# Fitting a nanobody to a bacterial acetyltransferase

A tryptophan on a beta strand is the bulkiest landmark on this patch of our target, a bacterial acetyltransferase. Strands, helices and loops make up the surface around it.

Target sequence: MDIAFKIADYSDIEILVQLIREFHEIEHLPFDESKIRPLLAKIMRENSLGQVWLIQDSGEAIAQSTPPTVLGYIVLTFGYSLEFLGRDAFIDELYIRESHRGQGVGTRALQFVQQVCPSLGIQALHLEVARKNTAAKRLYRKVGFEDHDRYLMTQWMAT

Starting nanobody (VHH): EVQLVESGGGLVQPGGSLRLSCAASGRTSNILTMAWFRQAPGQEREFVAGIQPMVGRTLYADSVRGRFTNSRDNSKNTLYLQMNSLRAEDTAVYYCAAVQAIFESGIDNPRNYDYWGQGTLVTVSS

Predicted complex (target, then binder):
């Protein structure tokens, strides 16, 4: 399987909305399409906010009109950190479709993000992982992530 | 959209040198992979050189390794091909190709590229 990581553009919004719906259902996260669509469009328009990628099987096509199979997506969101001395990023979402799991695609996607960070000017790369997800934590430590001895705490801001 | 314009082709004697340029314009900030291909009369388009973004190394076709040098000036969105020790079998139309993706492998597959220049002819003849 040959994998390609494509920068998503406006033509990809429909497949991205579908992929995000799949991921949020599996993770038991709320899904509001009317809010997600303009968020995707804004990230695609403003390179300073983040970057959205499609993960594709770029393997041999029988015909040139056959589009590549979409395997999943990646969302990076960008920050600017005094602690990390420059631009940093969160892997906001990384999703591999269930039909393509168990083939190493997730590991290869993670490696891709690590390798593209220098060209994006990213000094530090962050992620969150559920405490009970010991397999994912093992993978992340193996590829160079370090645990924080801190809480990530969220307050929802009133409008 | 992305537009690619090649330049620098011409007639040269065997053993000579040429430098090709490919200028990219349009939405170039999203171009992640660029490569050189060539096509001789009656033959299929073949890969010449490209930079693998994930490892930062240039991949060369075996027929040109050691003679051609590929480089990219990101500030000008321009791809260069320095061709030295040219041979008659290097005669071809040289194409610049680009795509808004990064591949783990297959940068040598022309089907992976969405944008193509018009080509520049290189003729190596005594």
């Amino acid at each position: 399987m040959d994998i390609a990581f494509k920068i998503a553009d406006y033509s990809d919004i429909e497949i991205l909305v579908q992929l995000i719906r799949e991921f949020h259902e599996i993770e038991h996260l709320p899904f509001d399409e009317s809010k997600i669509r303009p968020l995707l469009a804004k990230i695609m328009r403003e390179n300073s906010l983040g970057q959205v990628w499609l993960i594709q099987d770029s393997g041999e096509a029988i015909a040139q009109s056959t589009p590549p199979t979409v395997l999943g997506y990646i969302v990076l969101t960008f920050g600017y950190s005094l602690e990390f001395l420059g631009r940093d990023a969160f892997i906001d979402e990384l999703y591999i479709r269930e039909s393509h799991r168990g083939q190493g695609v997730g590991t290869r996607a993670l490696q891709f993000v690590q390798q593209v960070c220098p060209s994006l000017g990213i000094q530090a790369l962050h992620l969150e992982v559920a405490r009970k997800n010991t397999a994912a934590k093992r993978l992340y430590r193996k590829v160079g992530f370090e645990d924080h001895d801190r809480y990530l705490m969220t307050q929802w801001m009133a409008t | 959209e992305v537009q690619l314009v090649e330049s620098g082709g011409g007639l040269v004697q065997p053993g000579g040198s040429l430098r090709l340029s490919c200028a990219a314009s349009g939405r170039t900030s999203n171009i992640l992979t660029m490569a050189w291909f060539r096509q001789a009369p009656g033959q299929e388009r073949e890969f010449v050189a490209g930079i693998q973004p994930m490892v930062g190394r240039t991949l060369y076709a075996d027929s040109v390794r050691g003679r051609f040098t590929n480089s990219r000036d990101n500030s000008k969105n321009t791809l260069y091909l320095q061709m030295n020790s040219l041979r008659a079998e290097d005669t071809a139309v040289y194409y610049c190709a680009a795509v808004q993706a990064i591949f783990e492998s297959g940068i040598d597959n022309p089907r992976n590229y969405d944008y193509w220049g018009q080509g520049t002819l290189v003729t190596v003849s005594s």

The structures here were computed rather than measured, so read every effect on binding as a prediction. Each candidate added mutations to the current lead, the best nanobody up to that point. Numbering runs sequentially along each chain, not by an antibody scheme.

1. Leucine 32 to valine in CDR1, with alanine 101 to isoleucine in CDR3, weakened the modelled interaction. Neither this candidate nor the starting nanobody could be placed reliably on the target, so contacts offered no explanation.

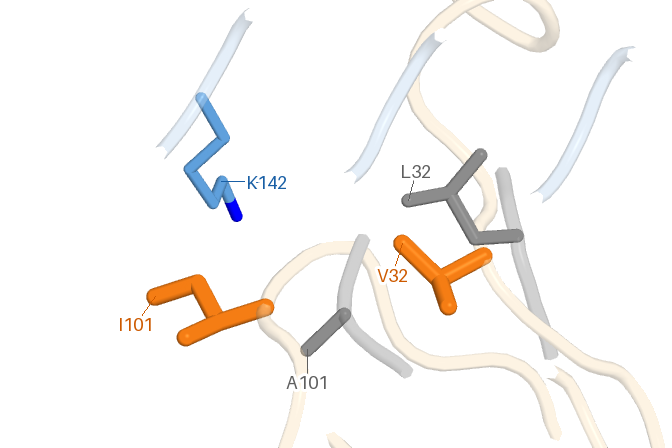
Overlay of leucine 32 to valine and alanine 101 to isoleucine, with old side chains gray, new ones orange and target Lys142 blue. Only one of the repeated predictions is pictured each time, with dashes for its possible hydrogen bonds; the text goes by what most predictions agree on, which may be fewer bonds.

2. Isoleucine 102 to leucine and asparagine 112 to serine, both in CDR3, were disfavored by the calculation. One moved a hydrophobic branch and the other shortened a polar side chain, but the binding geometry remained uncertain.

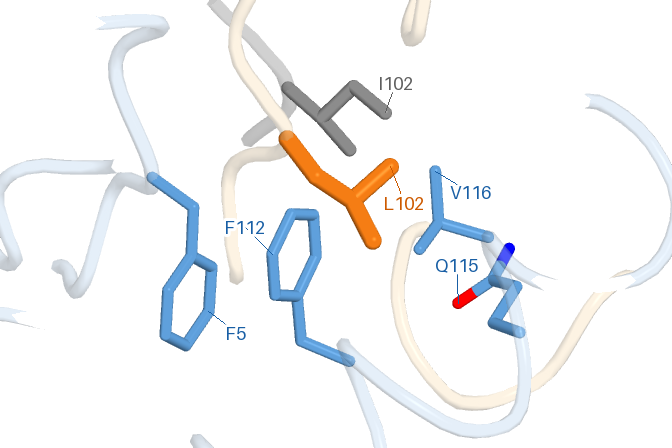
Isoleucine 102 to leucine, with target Phe5, Phe112, Gln115 and Val116.

3. With serine 29 to glycine in CDR1 and serine 105 to leucine in CDR3, the nanobody was expected to be a weaker binder. Both hydroxyls were gone, though no dependable complex showed whether that mattered.

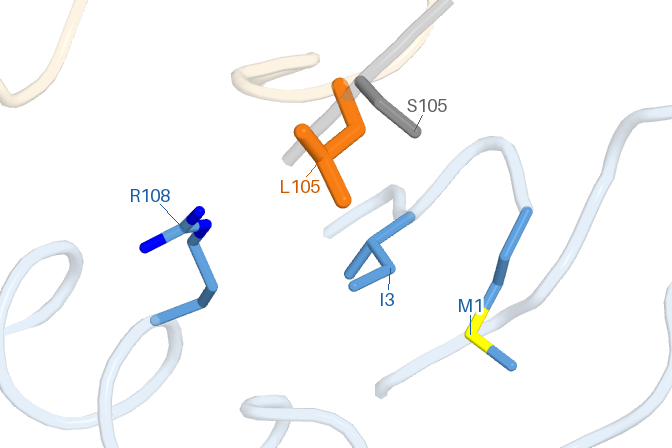
Overlay of serine 105 to leucine, with target Met1, Ile3 and Arg108.

4. Serine 29 to asparagine plus alanine 101 to leucine also weakened the modelled interaction. The larger side chains left the nanobody's placement unresolved, and the starting sequence remained the current lead.

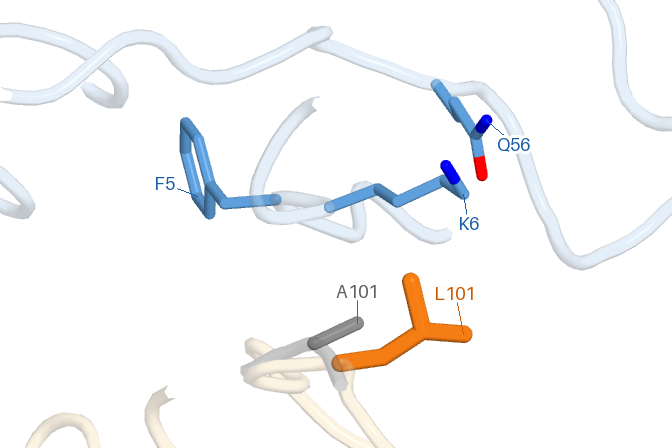
Alanine 101 to leucine, with target Phe5, Lys6 and Gln56.

5. Methionine 54 to leucine in CDR2 and glutamine 100 to phenylalanine in CDR3 made the modelled interaction much stronger. A well-defined complex emerged, with Leu54 against Gln115 and Val116 on a target helix. Phe100 rested on the target's Ile7, and their backbones shared a hydrogen bond. Both mutations plausibly matched nonpolar surfaces, though neither could be credited alone. This became the current lead.

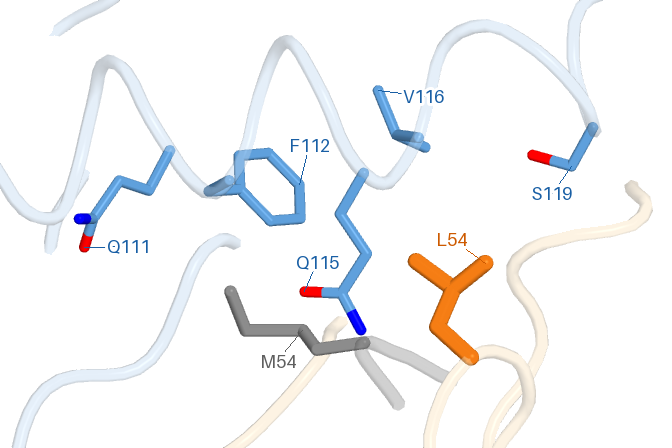
Methionine 54 to leucine, with target Phe112, Gln115, Val116 and Ser119.

6. Isoleucine 102 to arginine and asparagine 109 to serine were heavily disfavored by the calculation, and the placement became uncertain again. Ile102 had paired backbones with the target's Phe5 and leaned on its Phe112, while Asn109 only grazed target Ala63. Putting a charge into that aromatic neighborhood was the likelier problem.

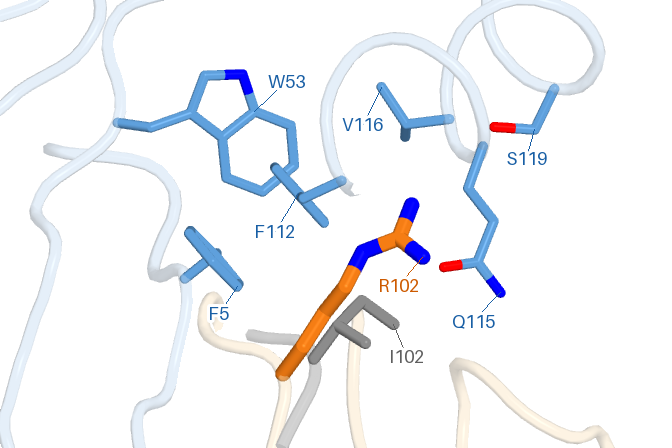
Overlay of isoleucine 102 to arginine, with target Phe5, Trp53 and Phe112.

7. Isoleucine 31 to leucine and leucine 54 to isoleucine left the modelled interaction about the same. Position 31 kept the target's Ile7 and Val116 but lost its Trp53, and position 54 kept both partners. A salt bridge from nanobody Asp114 to target Lys6 also disappeared. Exchanging these similar hydrophobes seemed tolerable, but the current lead stayed.

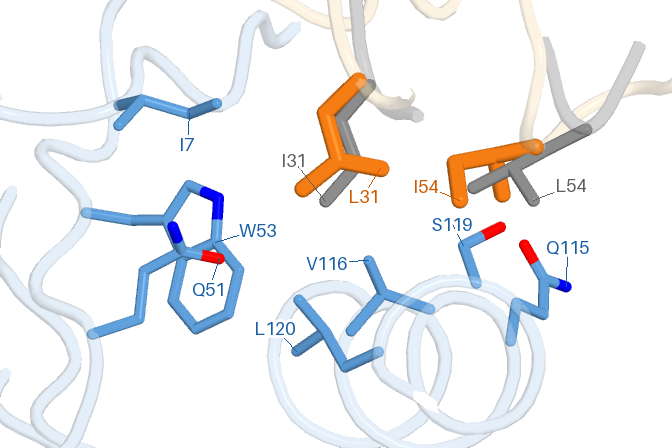
Isoleucine 31 to leucine and leucine 54 to isoleucine, with target Ile7, Trp53, Gln115 and Val116.

8. Leucine 54 to glutamate and glutamate 104 to valine gave a candidate expected to be a much weaker binder, with no reliable placement. Glu104 had formed a salt bridge with target Arg108 and hydrogen bonds to the backbone of target Ile3. Losing that charge pair, adding a charge beside target Val116, or both could have been responsible.

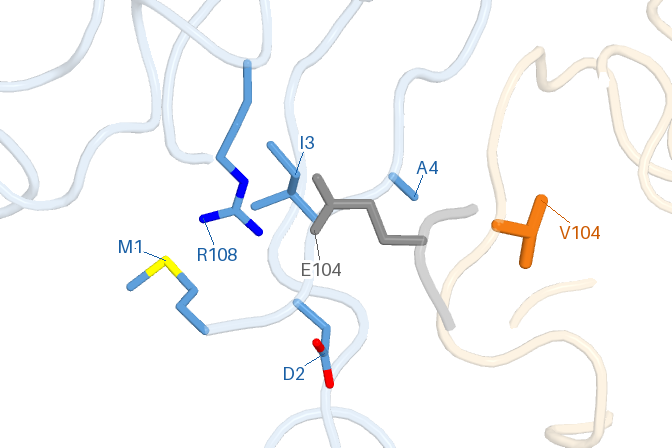
Overlay of glutamate 104 to valine, with target Asp2, Ile3 and Arg108.

9. Isoleucine 31 to phenylalanine and serine 105 to asparagine were favored by the calculation and carried forward. The contacts did not explain why. Phe31 had no consistent partner in this model, and the bridge from nanobody Asp114 to target Lys6 was lost. Asn105 kept serine's hydrogen bond to target Asp2, but not its backbone bond to target Ser58.

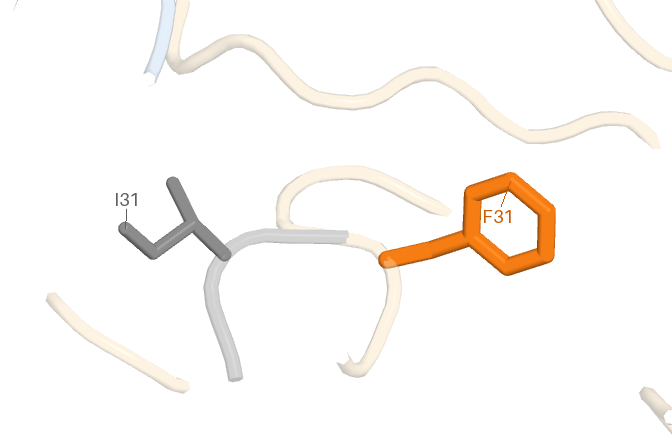
Overlay of isoleucine 31 to phenylalanine, with no target residue near enough to draw.

10. After glutamate 104 to glutamine and asparagine 109 to methionine, the modelled interaction got much weaker. Gln104 retained the backbone bond to target Ile3 and touched the target's Phe5 and Arg108, but a neutral amide could not preserve the salt bridge. That suggested the charge mattered, although Met109, now against target Gly59, may have contributed.

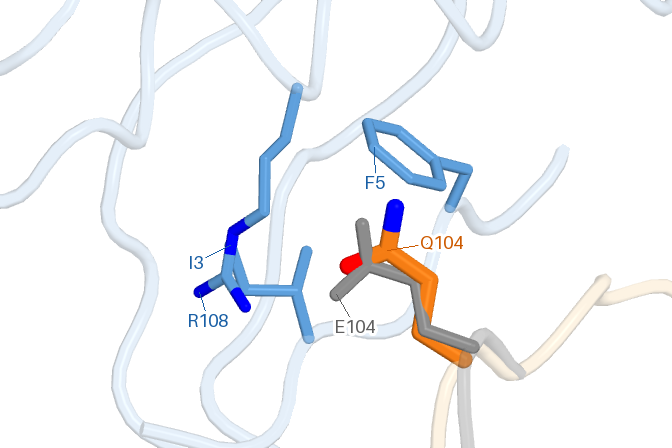
Glutamate 104 to glutamine, with target Ile3, Phe5 and Arg108.

11. Alanine 101 to isoleucine with asparagine 109 to tyrosine was strongly disfavored by the calculation, leaving no trustworthy complex. Ala101 had nestled against target Lys6, between two nanobody residues that paired with the target's backbone, while Asn109 had only brushed target Ile62. Extra bulk at either position may have disturbed CDR3's fit.

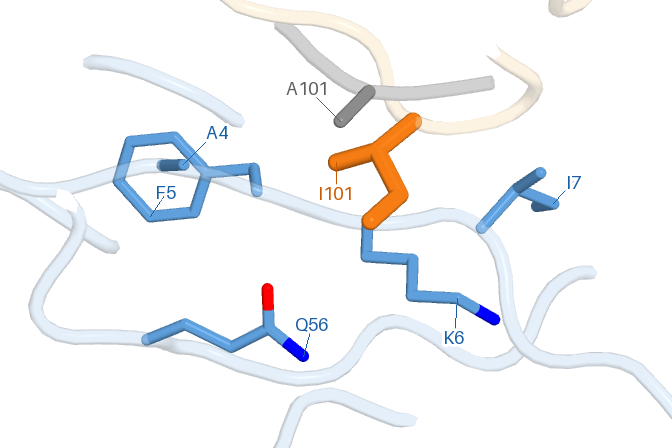
Overlay of alanine 101 to isoleucine, with target Phe5, Lys6 and Ile7.

12. With proline 53 to tryptophan in CDR2 and aspartate 108 to serine in CDR3, the nanobody was expected to be a stronger binder and became the current lead. Its Trp53 kept the backbone hydrogen bond to target Ser119 and added packing there, a plausible benefit of the broad ring. Position 108 had no regular partner before or after. Elsewhere, nanobody Arg111 gained a hydrogen bond to target Ser65, Asn105 switched to a backbone bond with target Asp2, and Phe103 left target Ser58.

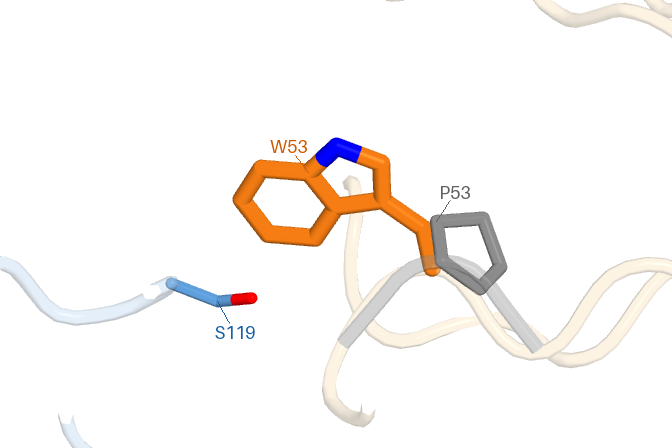
Proline 53 to tryptophan, with target Ser119.

13. Phenylalanine 100 to histidine and alanine 101 to glycine made the modelled interaction far weaker. His100 kept the backbone bond to target Ile7 but lost the packing, and Gly101 merely skimmed the target's Phe5 and Lys6. Backbone pairing apparently needed nonpolar support. CDR2 shifted too, its Trp53 losing target Ser119 and its Val55 losing target Phe112.

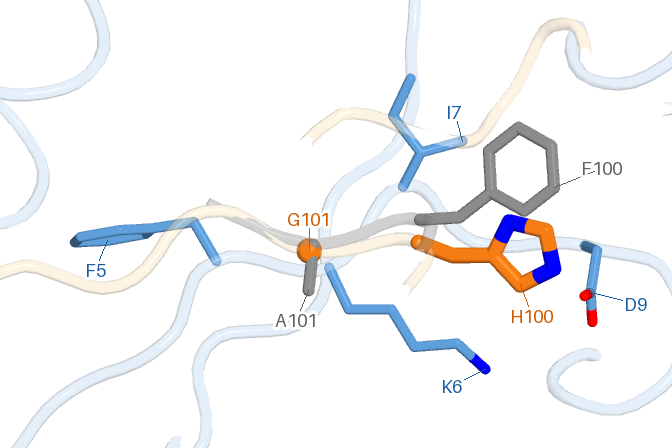
Phenylalanine 100 to histidine and alanine 101 to glycine, with target Phe5, Lys6, Ile7 and Asp9.

14. Asparagine 105 to methionine and arginine 111 to glutamine were sharply disfavored by the calculation, and the nanobody's position became unclear. Arg111 had hydrogen-bonded to the target's Ser65 and Ile62 backbone, which a shorter glutamine might not reach. Replacing polar Asn105 beside target Asp2 could also have been costly.

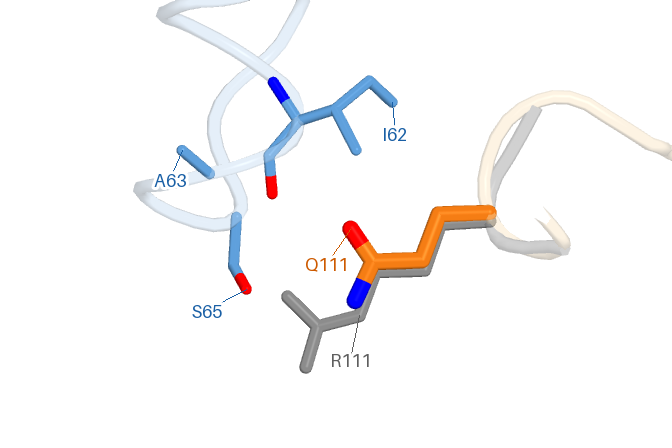
Overlay of arginine 111 to glutamine, with target Ile62, Ala63 and Ser65.

15. Leucine 54 to methionine and asparagine 105 to lysine yielded a candidate expected to be a weaker binder. Met54 reached more of the target, including its Trp53, and Lys105 added packing on target Asp2. However, nanobody Phe31, which by now lay against the target's Ile7, Gln51 and Leu120 in the current lead, lost those contacts as neighboring Leu32 moved in. That rearrangement may have outweighed the gains.

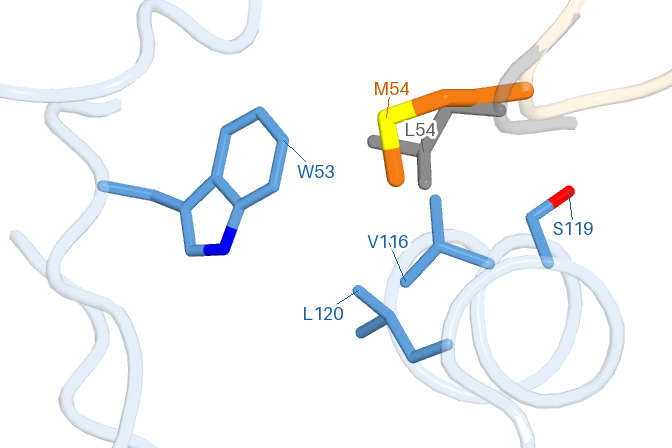
Leucine 54 to methionine, with target Trp53, Val116, Ser119 and Leu120.

16. Phenylalanine 31 to leucine and leucine 54 to tyrosine greatly weakened the modelled interaction. Leu31 made no lasting contact, while Tyr54 spread onto the target's Trp53 and Ser119. The nanobody's own Trp53 and Val55 lost contacts with the target helix, suggesting that the large ring came at its neighbors' expense.

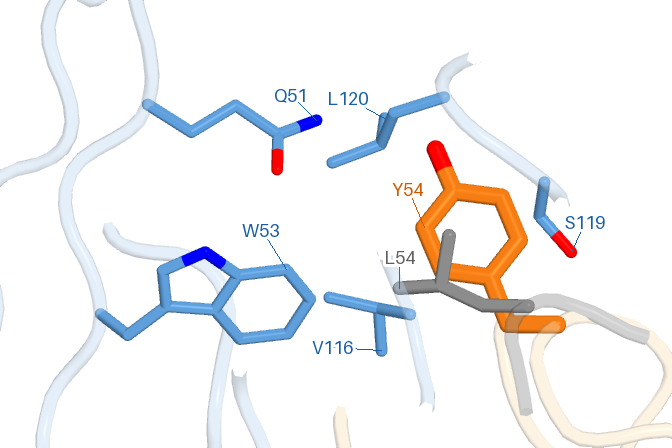
Leucine 54 to tyrosine, with target Trp53, Val116, Ser119 and Leu120.

17. Glutamate 104 to isoleucine plus arginine 111 to glycine was expected to give a far weaker binder. Ile104 kept the backbone pairing and lay against the target's Ile3, Phe5 and Arg108, but the salt bridge was gone, as were Arg111's hydrogen bonds. Added packing and relief from the like charge of target Asp2 apparently could not compensate.

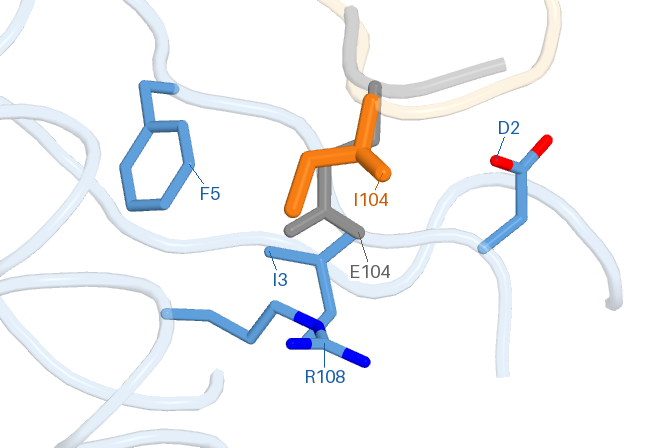
Glutamate 104 to isoleucine, with target Asp2, Ile3, Phe5 and Arg108.

18. Tryptophan 53 to leucine and isoleucine 102 to valine were disfavored by the calculation. Val102 preserved the contacts with the target's Phe5 and Phe112, whereas Leu53 hardly reached target Ser119 and nanobody Phe31 again lost its partners. This pointed toward position 53, although the paired mutation left room for doubt.

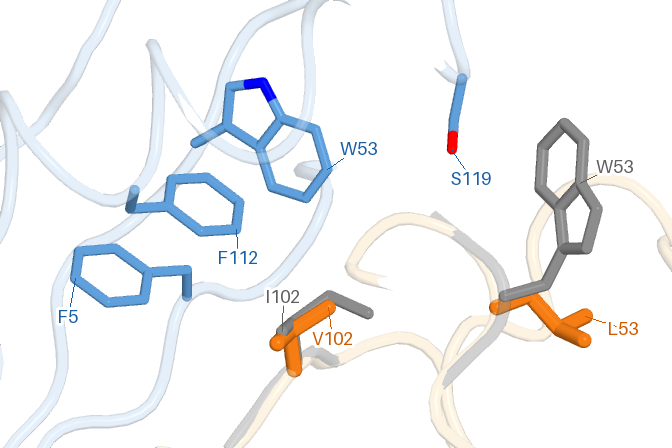
Tryptophan 53 to leucine and isoleucine 102 to valine, with target Phe5, Trp53, Phe112 and Ser119.

Candidate 12 was the best overall, with a confidently modelled interface, and was expected to be a much stronger binder than the starting nanobody. Its new residues were Phe31, Trp53, Leu54, Phe100, Asn105 and Ser108.

Final sequence: EVQLVESGGGLVQPGGSLRLSCAASGRTSNFLTMAWFRQAPGQEREFVAGIQWLVGRTLYADSVRGRFTNSRDNSKNTLYLQMNSLRAEDTAVYYCAAVFAIFENGISNPRNYDYWGQGTLVTVSS

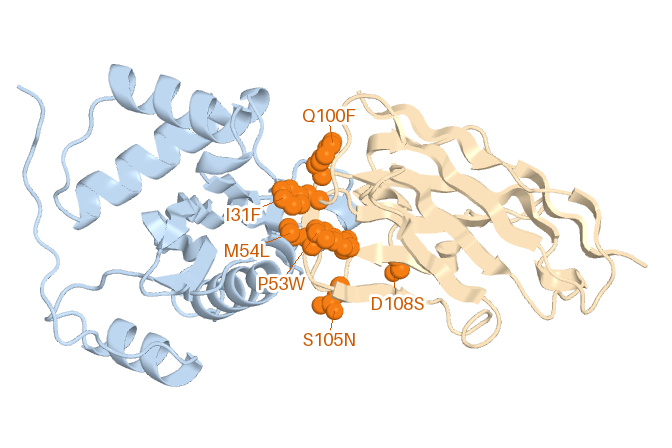
The final complex, with the target pale blue, the nanobody pale orange and side chains that differ from the start as orange spheres.

Against this target, the predictions favored a CDR3 that paired its backbone with the target strand at Ile3, Phe5 and Ile7. The preferred side chains were a nonpolar ring at 100 for target Ile7, a small alanine at 101, a branched hydrophobe at 102 for target Phe112, and glutamate at 104 for target Arg108. Polar Asn105 beside target Asp2 and the long hydrogen-bond donor Arg111 near target Ser65 completed the loop.

On the target helix, the calculation favored a broad ring at nanobody position 53 against Ser119, and a compact, branched hydrophobe at 54 against Val116. In CDR1, Phe31 covered the target's Ile7, Gln51 and Leu120, though that contact varied between models.

The predictions argued against charge at nanobody positions 54 or 102, tyrosine at 54, replacing Ala101, neutralizing Glu104 or shortening Arg111. Because the mutations came in pairs, each of these preferences remained an inference.